# Single and paired changes in a minibinder against a clostridial Holliday junction resolvase

A single tyrosine stood out in the largely hydrophobic site chosen on this target, a Holliday junction resolvase from Clostridia, or possibly one domain of it. All structures were computed, and every statement about binding was a prediction drawn from a modeled interface, not a measurement.

Target sequence: MNSREKGKRGEIEAAHILQQYGFDARRGQQYCGANGDADVIGTPGLHFEIKRNEHLNIEAAMKQSVHDAREGETPVVMHRKNRSEWMVTLRLDDFMKLIGKKE

Starting binder, 80 residues: EELQVLLLGKDGKVLDPLQQKKAAEAFLKRLKELGIKVSDVGLVTFALTKDGFEISAQVDKNDPDSWVVFKFDKNFKLIN

This is the structural model for those sequences.
Amino acid sequence: MNSREKGKRGEIEAAHILQQYGFDARRGQQYCGANGDADVIGTPGLHFEIKRNEHLNIEAAMKQSVHDAREGETPVVMHRKNRSEWMVTLRLDDFMKLIGKKE
Amino acid sequence: EELQVLLLGKDGKVLDPLQQKKAAEAFLKRLKELGIKVSDVGLVTFALTKDGFEISAQVDKNDPDSWVVFKFDKNFKLIN
Repeated sequence: MNSREKGKRGEIEAAHILQQYGFDARRGQQYCGANGDADVIGTPGLHFEIKRNEHLNIEAAMKQSVHDAREGETPVVMHRKNRSEWMVTLRLDDFMKLIGKKE
Repeated sequence: EELQVLLLGKDGKVLDPLQQKKAAEAFLKRLKELGIKVSDVGLVTFALTKDGFEISAQVDKNDPDSWVVFKFDKNFKLIN
């Protein structure tokens, strides 16, 4: 599987996981500027940058998520390697807000 | 509900909002015990595990290699 196909399948996997948690999540349309570069849509209040690769530059991925998040959306990177669990990475302040703790 | 995002895991267990708050409190307590200032922390990665949860933190946001892993059981107690 080439890297483009792996990335596409990763977005499908991520959307299915988010559906299990109550989001009407699905892959975004490429041309839709209203969502910026959102890989997955249907997640009110959250912007997910989806990364499915073995060598993730997490700082770059987070910068991309922050850049693409719309006002009021929390930027999140949802990522995974082969044979590993899906993980979520956030900035500390955003993490604390999501789990009910304020700085 | 934004809180549900942090409950991802293979075993299908979901932390309710109170348990998510307790996970955050356990994490912050551990940072304080280690003398790590919250203001120095950069990125945080959350994962559910079969025995509890794991929080990885970039404890010096100016050092991309400063990741520290904190493992917790389902009772929010630190484990090795």

In the starting model, the binder's first strand paired with the target strand through backbone hydrogen bonds to Val88, Leu90 and Leu92. Two binder helices covered neighboring hydrophobic surface, and the loop between them met the target's Tyr21. Each candidate was made from, and compared with, the best design so far, called the incumbent. All changes were in the binder.

## Val44Gln

Val44, in the pairing strand, made a backbone hydrogen bond with target Leu90 and rested against Leu92 and Phe95. The candidate was predicted to bind far worse, and no reliable binding arrangement emerged. Glutamine probably placed a polar amide among hydrophobic groups that could not satisfy it.

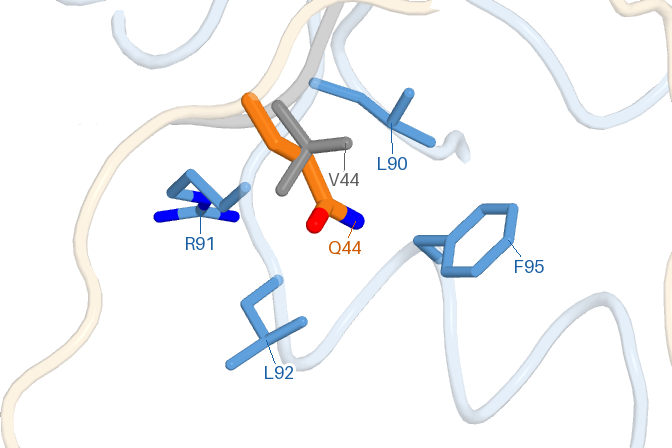
Val44Gln near target Leu90, Leu92 and Phe95, with the old side chain gray, the new one orange and target residues blue. Each close-up shows one of several predicted models, with close polar atoms joined by dashes; the discussion ignores those that don't recur across predictions.

## Leu8Val

Leu8, in the loop after the first helix, touched target Ile17, Tyr21 and Met78. The candidate outperformed in silico and became the incumbent. Val8 reached target Trp86 and Val88, while binder Gln4 gained a contact with Phe23. The shorter side chain may have let the loop settle closer to the target strand.

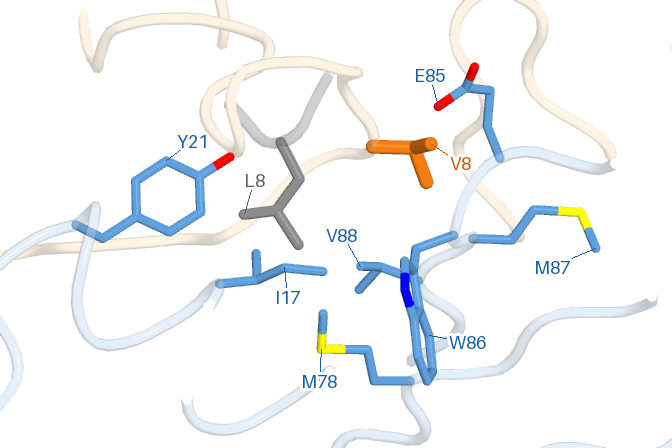
Leu8Val among target Ile17, Tyr21, Met78, Trp86 and Val88.

## Gln20Val + Lys71Arg

In the incumbent, neither Gln20 in the second helix nor Lys71 in the third strand consistently touched the target. Predicted binding was essentially unchanged, and the incumbent stayed. The new side chains also made no lasting contact, which may explain the indifference.

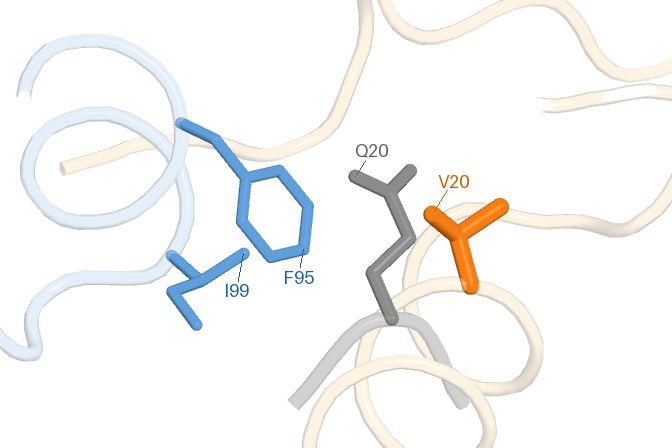
Gln20Val with target Phe95 and Ile99.

## Val68Lys

Val68, in the third strand, had no regular target partner. The candidate came out behind in the prediction. Lys68 found no partner either, and binder Gln4 left target Phe23. Losing a strand-favoring valine may have unsettled the binder's sheet.

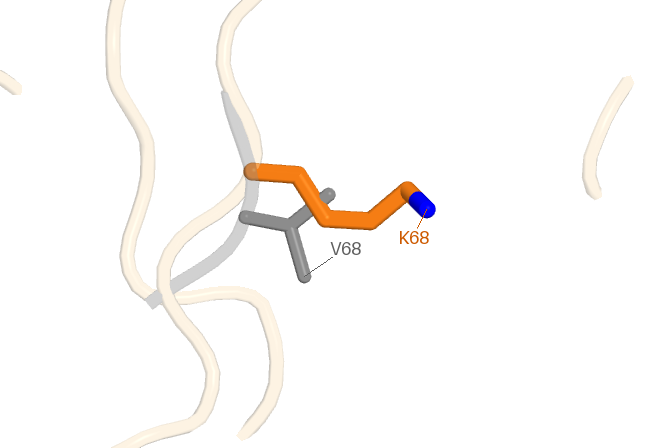
Val68Lys, with no target residue close enough to draw.

## Leu6Ile

Leu6, in the first helix, grazed target Tyr21 and Val88. This candidate was a poorer predicted binder. Ile6 made no lasting contact, and binder Leu7 lost its backbone hydrogen bond to Tyr21. Isoleucine branches next to the backbone, which may have distorted the end of the helix.

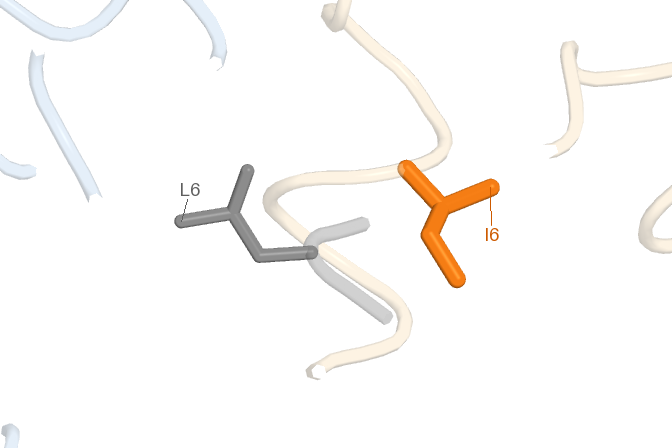
Leu6Ile, with the old binder laid onto the new pose and no target residue close enough to draw.

## Leu7Phe + Gln20Val

Leu7, in the loop, hydrogen-bonded to target Tyr21 through its backbone, while binder Gln20 lacked a stable contact. The pair was predicted to bind better and was carried forward. Phe7 kept the bond and Val20 stayed unengaged, but binder Glu2, Gln4 and Val8 gained contacts with Leu46, Tyr21 and Met78, respectively. The earlier neutral candidate containing Gln20Val pointed toward Phe7 as the cause, although neither change was tested alone.

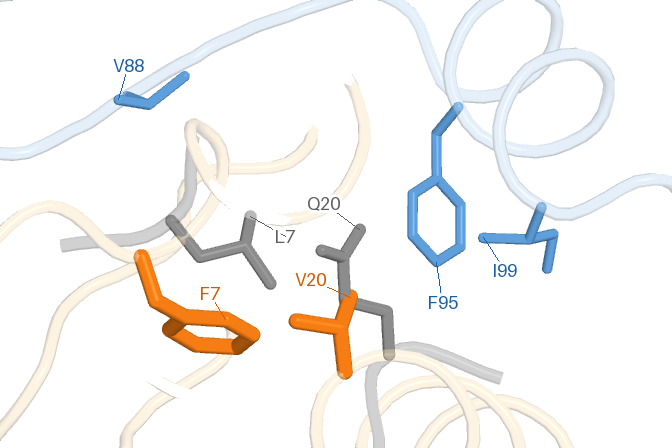
Leu7Phe and Gln20Val with target Val88, Phe95 and Ile99.

## Val8Leu + Val41Lys

Val8 now sat among target Ile17, Tyr21, Met78, Trp86 and Val88, and Val41, just before the pairing strand, leaned on Leu92. The candidate underperformed in silico. Leu8 lost Ile17, and Lys41 gave up Leu92 to brush the positively charged Arg91. Reversing an earlier gain and removing a hydrophobic contact could both have contributed.

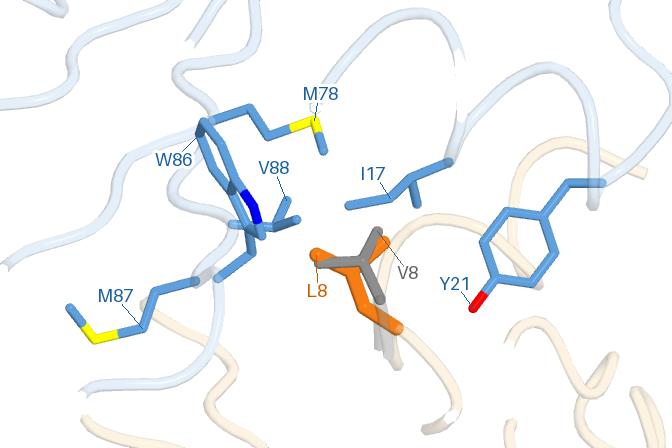
Val8Leu among target Ile17, Tyr21, Met78, Trp86 and Val88.

## Gly42Ala + Thr45Asp

Both positions lay in the pairing strand. Gly42 made a backbone hydrogen bond with target Leu92, and Thr45 touched Met87 and hydrogen-bonded to Thr89. The candidate came out far behind in the prediction, with no dependable placement on the target. Alanine may have crowded the pairing, and aspartate, charged and poorly suited to strands, may have weakened it.

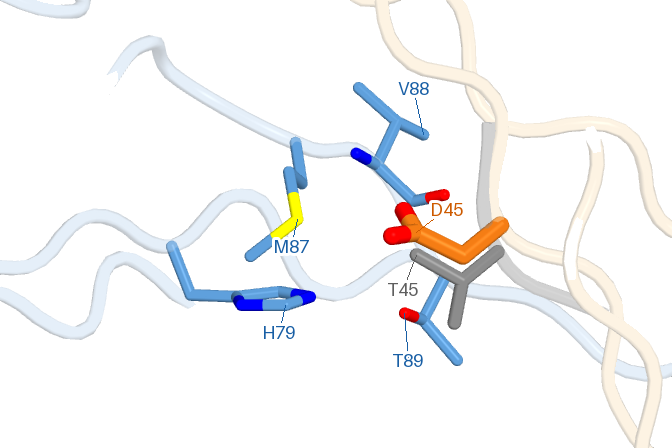
Thr45Asp near target Met87, Val88 and Thr89, with the variant laid onto the earlier design's pose.

## Phe27His

Phe27, in the second helix, lay against target Phe95. Predicted binding was far worse. His27 did not hold that contact, the binder moved, and its Gln4, Leu6 and Val8 each lost a partner. The smaller, more polar ring was probably a poor fit for this hydrophobic patch.

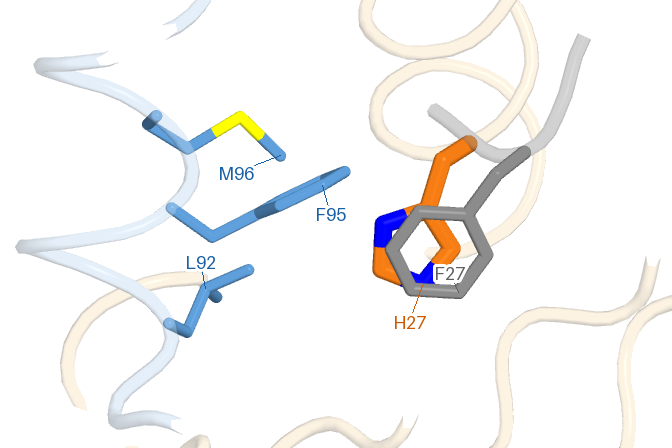
Phe27His near target Leu92, Phe95 and Met96.

## Val14Trp + Gly42Trp

Val14, in the loop, touched target Tyr21, and Gly42 paired with Leu92. The result was a much poorer predicted binder. Trp14 added target Phe23, and Trp42 kept its backbone bond while reaching Glu59 and Lys63. However, the binder was displaced and lost contacts along its first helix, suggesting that the added bulk did not fit the original arrangement.

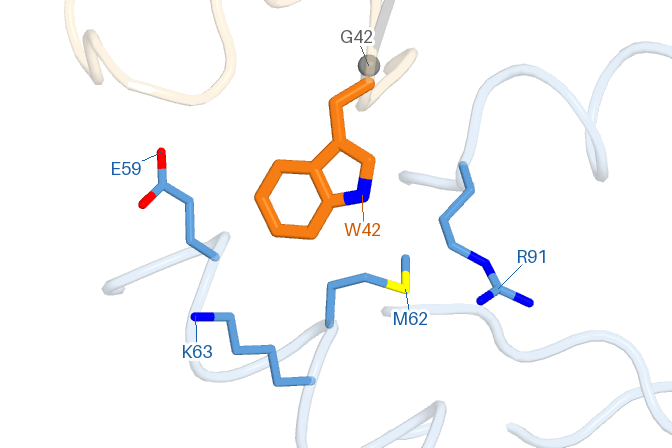
Gly42Trp near target Glu59, Met62, Lys63 and Arg91.

## Pro64Glu

Pro64, in a later loop, touched target Glu59. The candidate came out about level in the prediction and was not kept. Glu64 retained the contact while bringing two negative charges together, a repulsion that water may have softened at this edge of the interface.

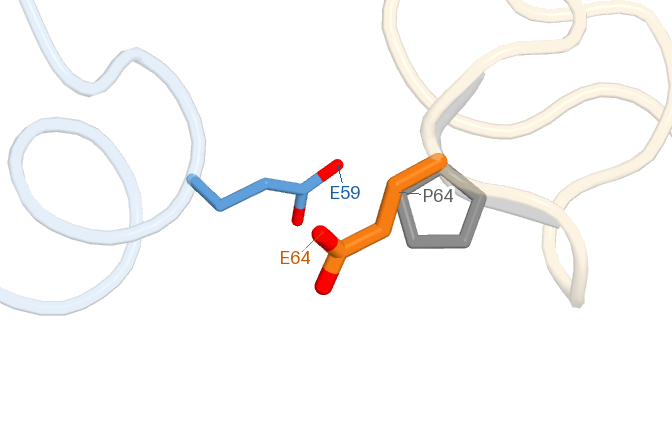
Pro64Glu beside target Glu59.

## Lys13Met + Val41Arg

Lys13, in the loop, only skimmed target Tyr21, while Val41 rested on Leu92. The pair underperformed by a wide margin in silico. Met13 remained marginal, Arg41 held no target contact, and binder Gly12 lost a backbone hydrogen bond to target Gln20. As with lysine, a long charged residue at position 41 was a plausible cause, though not an isolated one.

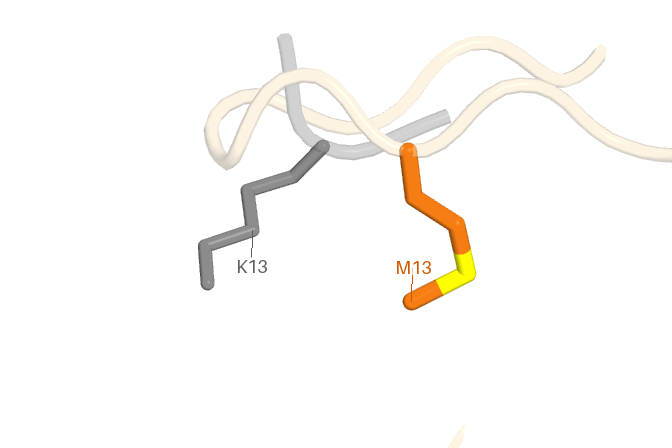
Lys13Met, with no target residue close enough to draw.

## Glu2Lys + Asp16Ser

Glu2, in the first helix, touched target Leu46 and Leu98, and Asp16, in the loop, had no regular partner. The candidate came out ahead in the prediction and became the incumbent. Lys2 kept only Leu46, which binder Val5 now also reached, and Ser16 stayed unengaged. Both changes removed negative charge, but no new salt bridge appeared, and the contacts did not clearly explain the gain.

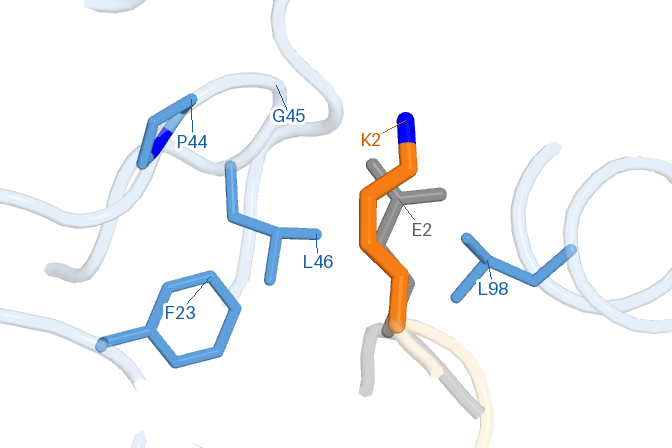
Glu2Lys near target Phe23, Leu46 and Leu98.

## Val41Leu + Gly42Ser

Val41 and Gly42 both met target Leu92, through side chain and backbone, respectively. The candidate was predicted to bind far worse. Both interactions survived, but binder Lys2, Gln4 and Val5 lost contacts with Leu46, Tyr21 and Phe23. Extra volume at the start of the strand may have tilted the binder, consistent with the other replacements of Gly42.

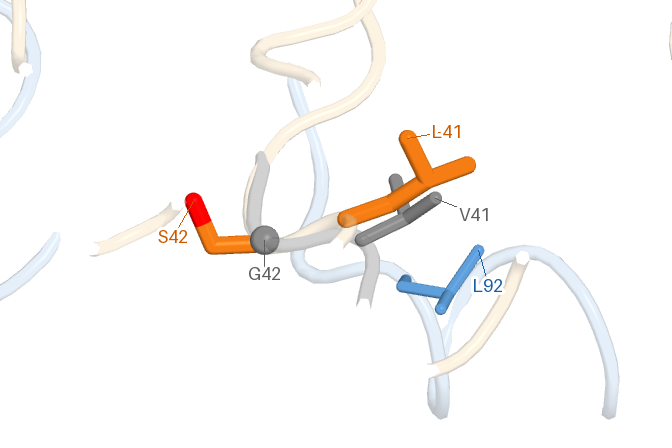
Val41Leu and Gly42Ser beside target Leu92.

## Phe7Tyr + Leu48Val

Phe7 made its backbone bond to target Tyr21, and Leu48, in the pairing strand, grazed Glu85. This pair was a poorer predicted binder. Tyr7 kept the bond and added packing against Tyr21, while Val48 remained marginal. Binder Leu6, Val8 and Ala24 lost contacts with Leu90, Tyr21 and Ile99, which may have outweighed the gains.

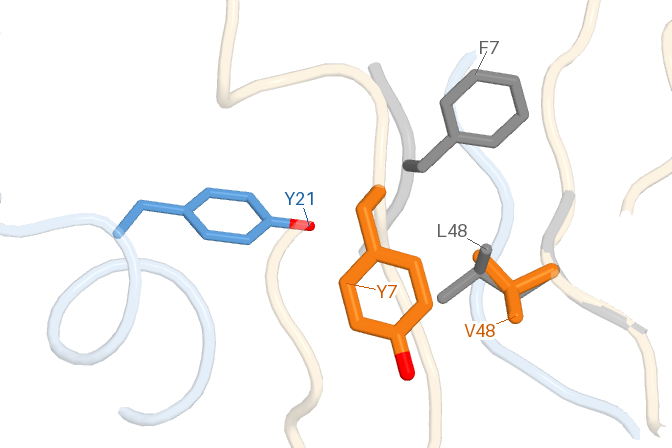
Phe7Tyr and Leu48Val with target Tyr21.

## Val38Leu + Phe46Leu

Val38, in the loop before the pairing strand, touched target Leu92. Phe46, within that strand, paired with Val88 and lay against Leu90 and Phe95. The candidate performed about equally in silico, and the incumbent remained. Only the Leu90 contact disappeared at these positions, and the first helix gained contacts with target Leu98. Keeping both side chains hydrophobic apparently sufficed.

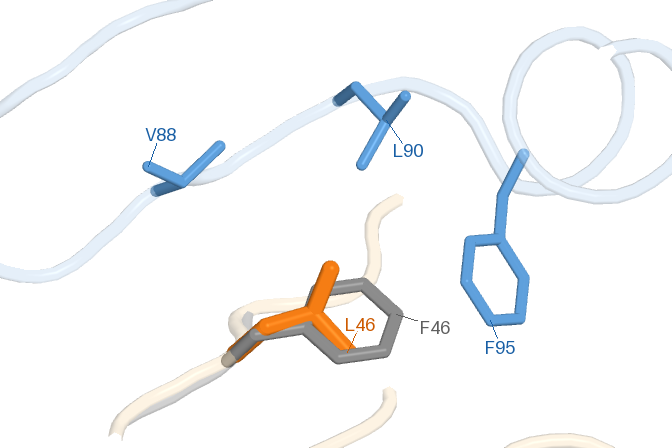
Phe46Leu near target Val88, Leu90 and Phe95.

## Phe7Met + Lys10Glu

Phe7 bonded to target Tyr21, and Lys10, in the same loop, sat near the like-charged Arg80. The candidate came out behind in the prediction. Met7 kept the backbone bond, and Glu10 formed a salt bridge with Arg80 but approached the target's negative Glu13. Binder Val5, Phe27 and Leu43 also lost hydrophobic contacts, so the new bridge probably could not offset the costs.

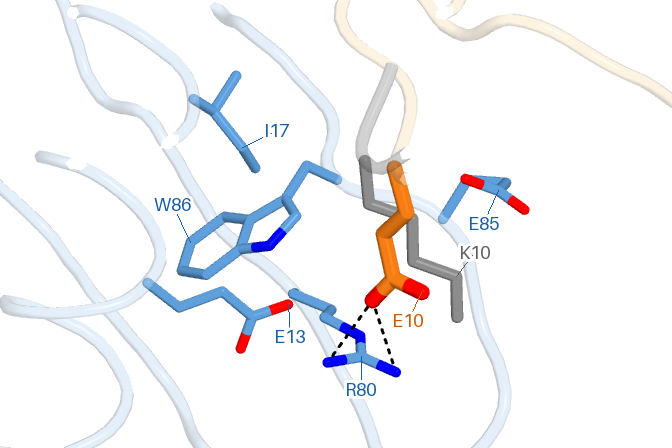
Lys10Glu near target Glu13, Arg80 and Glu85.

## Phe7Met + Gly12Leu

Phe7 held its backbone bond to target Tyr21, and Gly12, in the loop, lightly touched target Gln20. The pair was predicted to bind worse. Leu12 settled against that glutamine, but Met7 only grazed Tyr21. Both candidates with Met7 lost the contacts of binder Val5 with Leu46 and Phe27 with Phe95, hinting that the Phe7 ring helped position the helices.

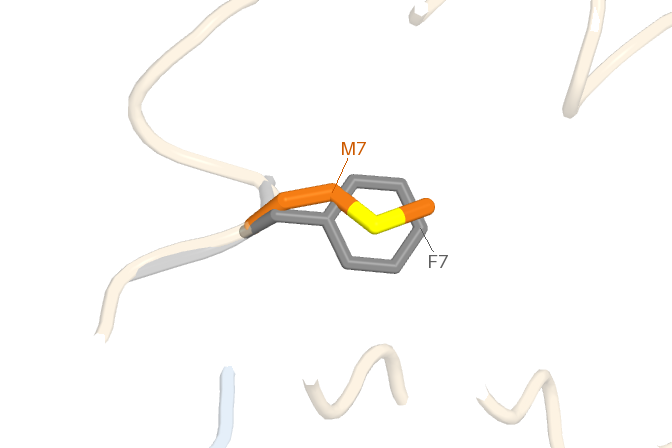
Phe7Met, with no target residue close enough to draw.

## Final design

The best design carried Glu2Lys + Leu7Phe + Leu8Val + Asp16Ser + Gln20Val. It was predicted to bind far better than the starting design, and its interface was modeled with confidence.

Final sequence: EKLQVLFVGKDGKVLSPLQVKKAAEAFLKRLKELGIKVSDVGLVTFALTKDGFEISAQVDKNDPDSWVVFKFDKNFKLIN

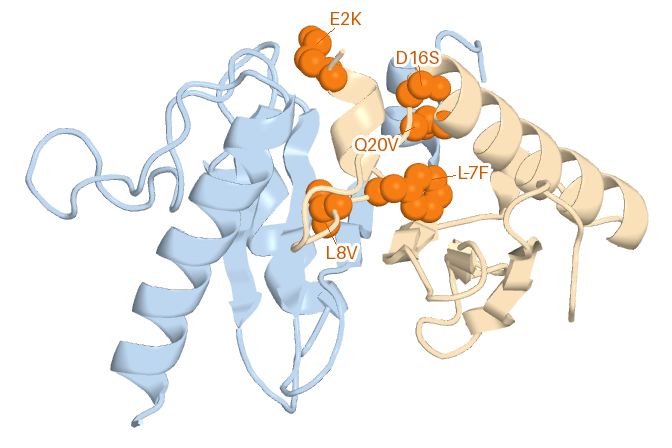
The final complex, with the target pale blue, the binder pale orange and side chains that differ from the start as orange spheres.

## What the predictions favored at this site

The predictions favored a binder strand paired with target Val88, Leu90 and Leu92, with hydrophobic cover on both faces. Binder Leu43 met target Ile58 and Met62 on one face, while Val44 and Phe46, joined by Phe27 from the second helix, covered Phe95 on the other. Polar replacements at binder positions 27 and 44 were strongly disfavored, whereas leucines at 38 and 46 were tolerated together. Every candidate that altered Val41, Gly42 or Thr45 was a poorer predicted binder, although each carried a second change.

Around target Tyr21, the predictions favored a compact valine at binder position 8 and leucine over isoleucine at 6. Phenylalanine appeared preferable at 7, on evidence from paired changes only. Bulk at the start of the pairing strand and polar groups in the hydrophobic center were the main things to avoid, and an added contact or salt bridge did not bring a predicted gain when the helices lost their packing.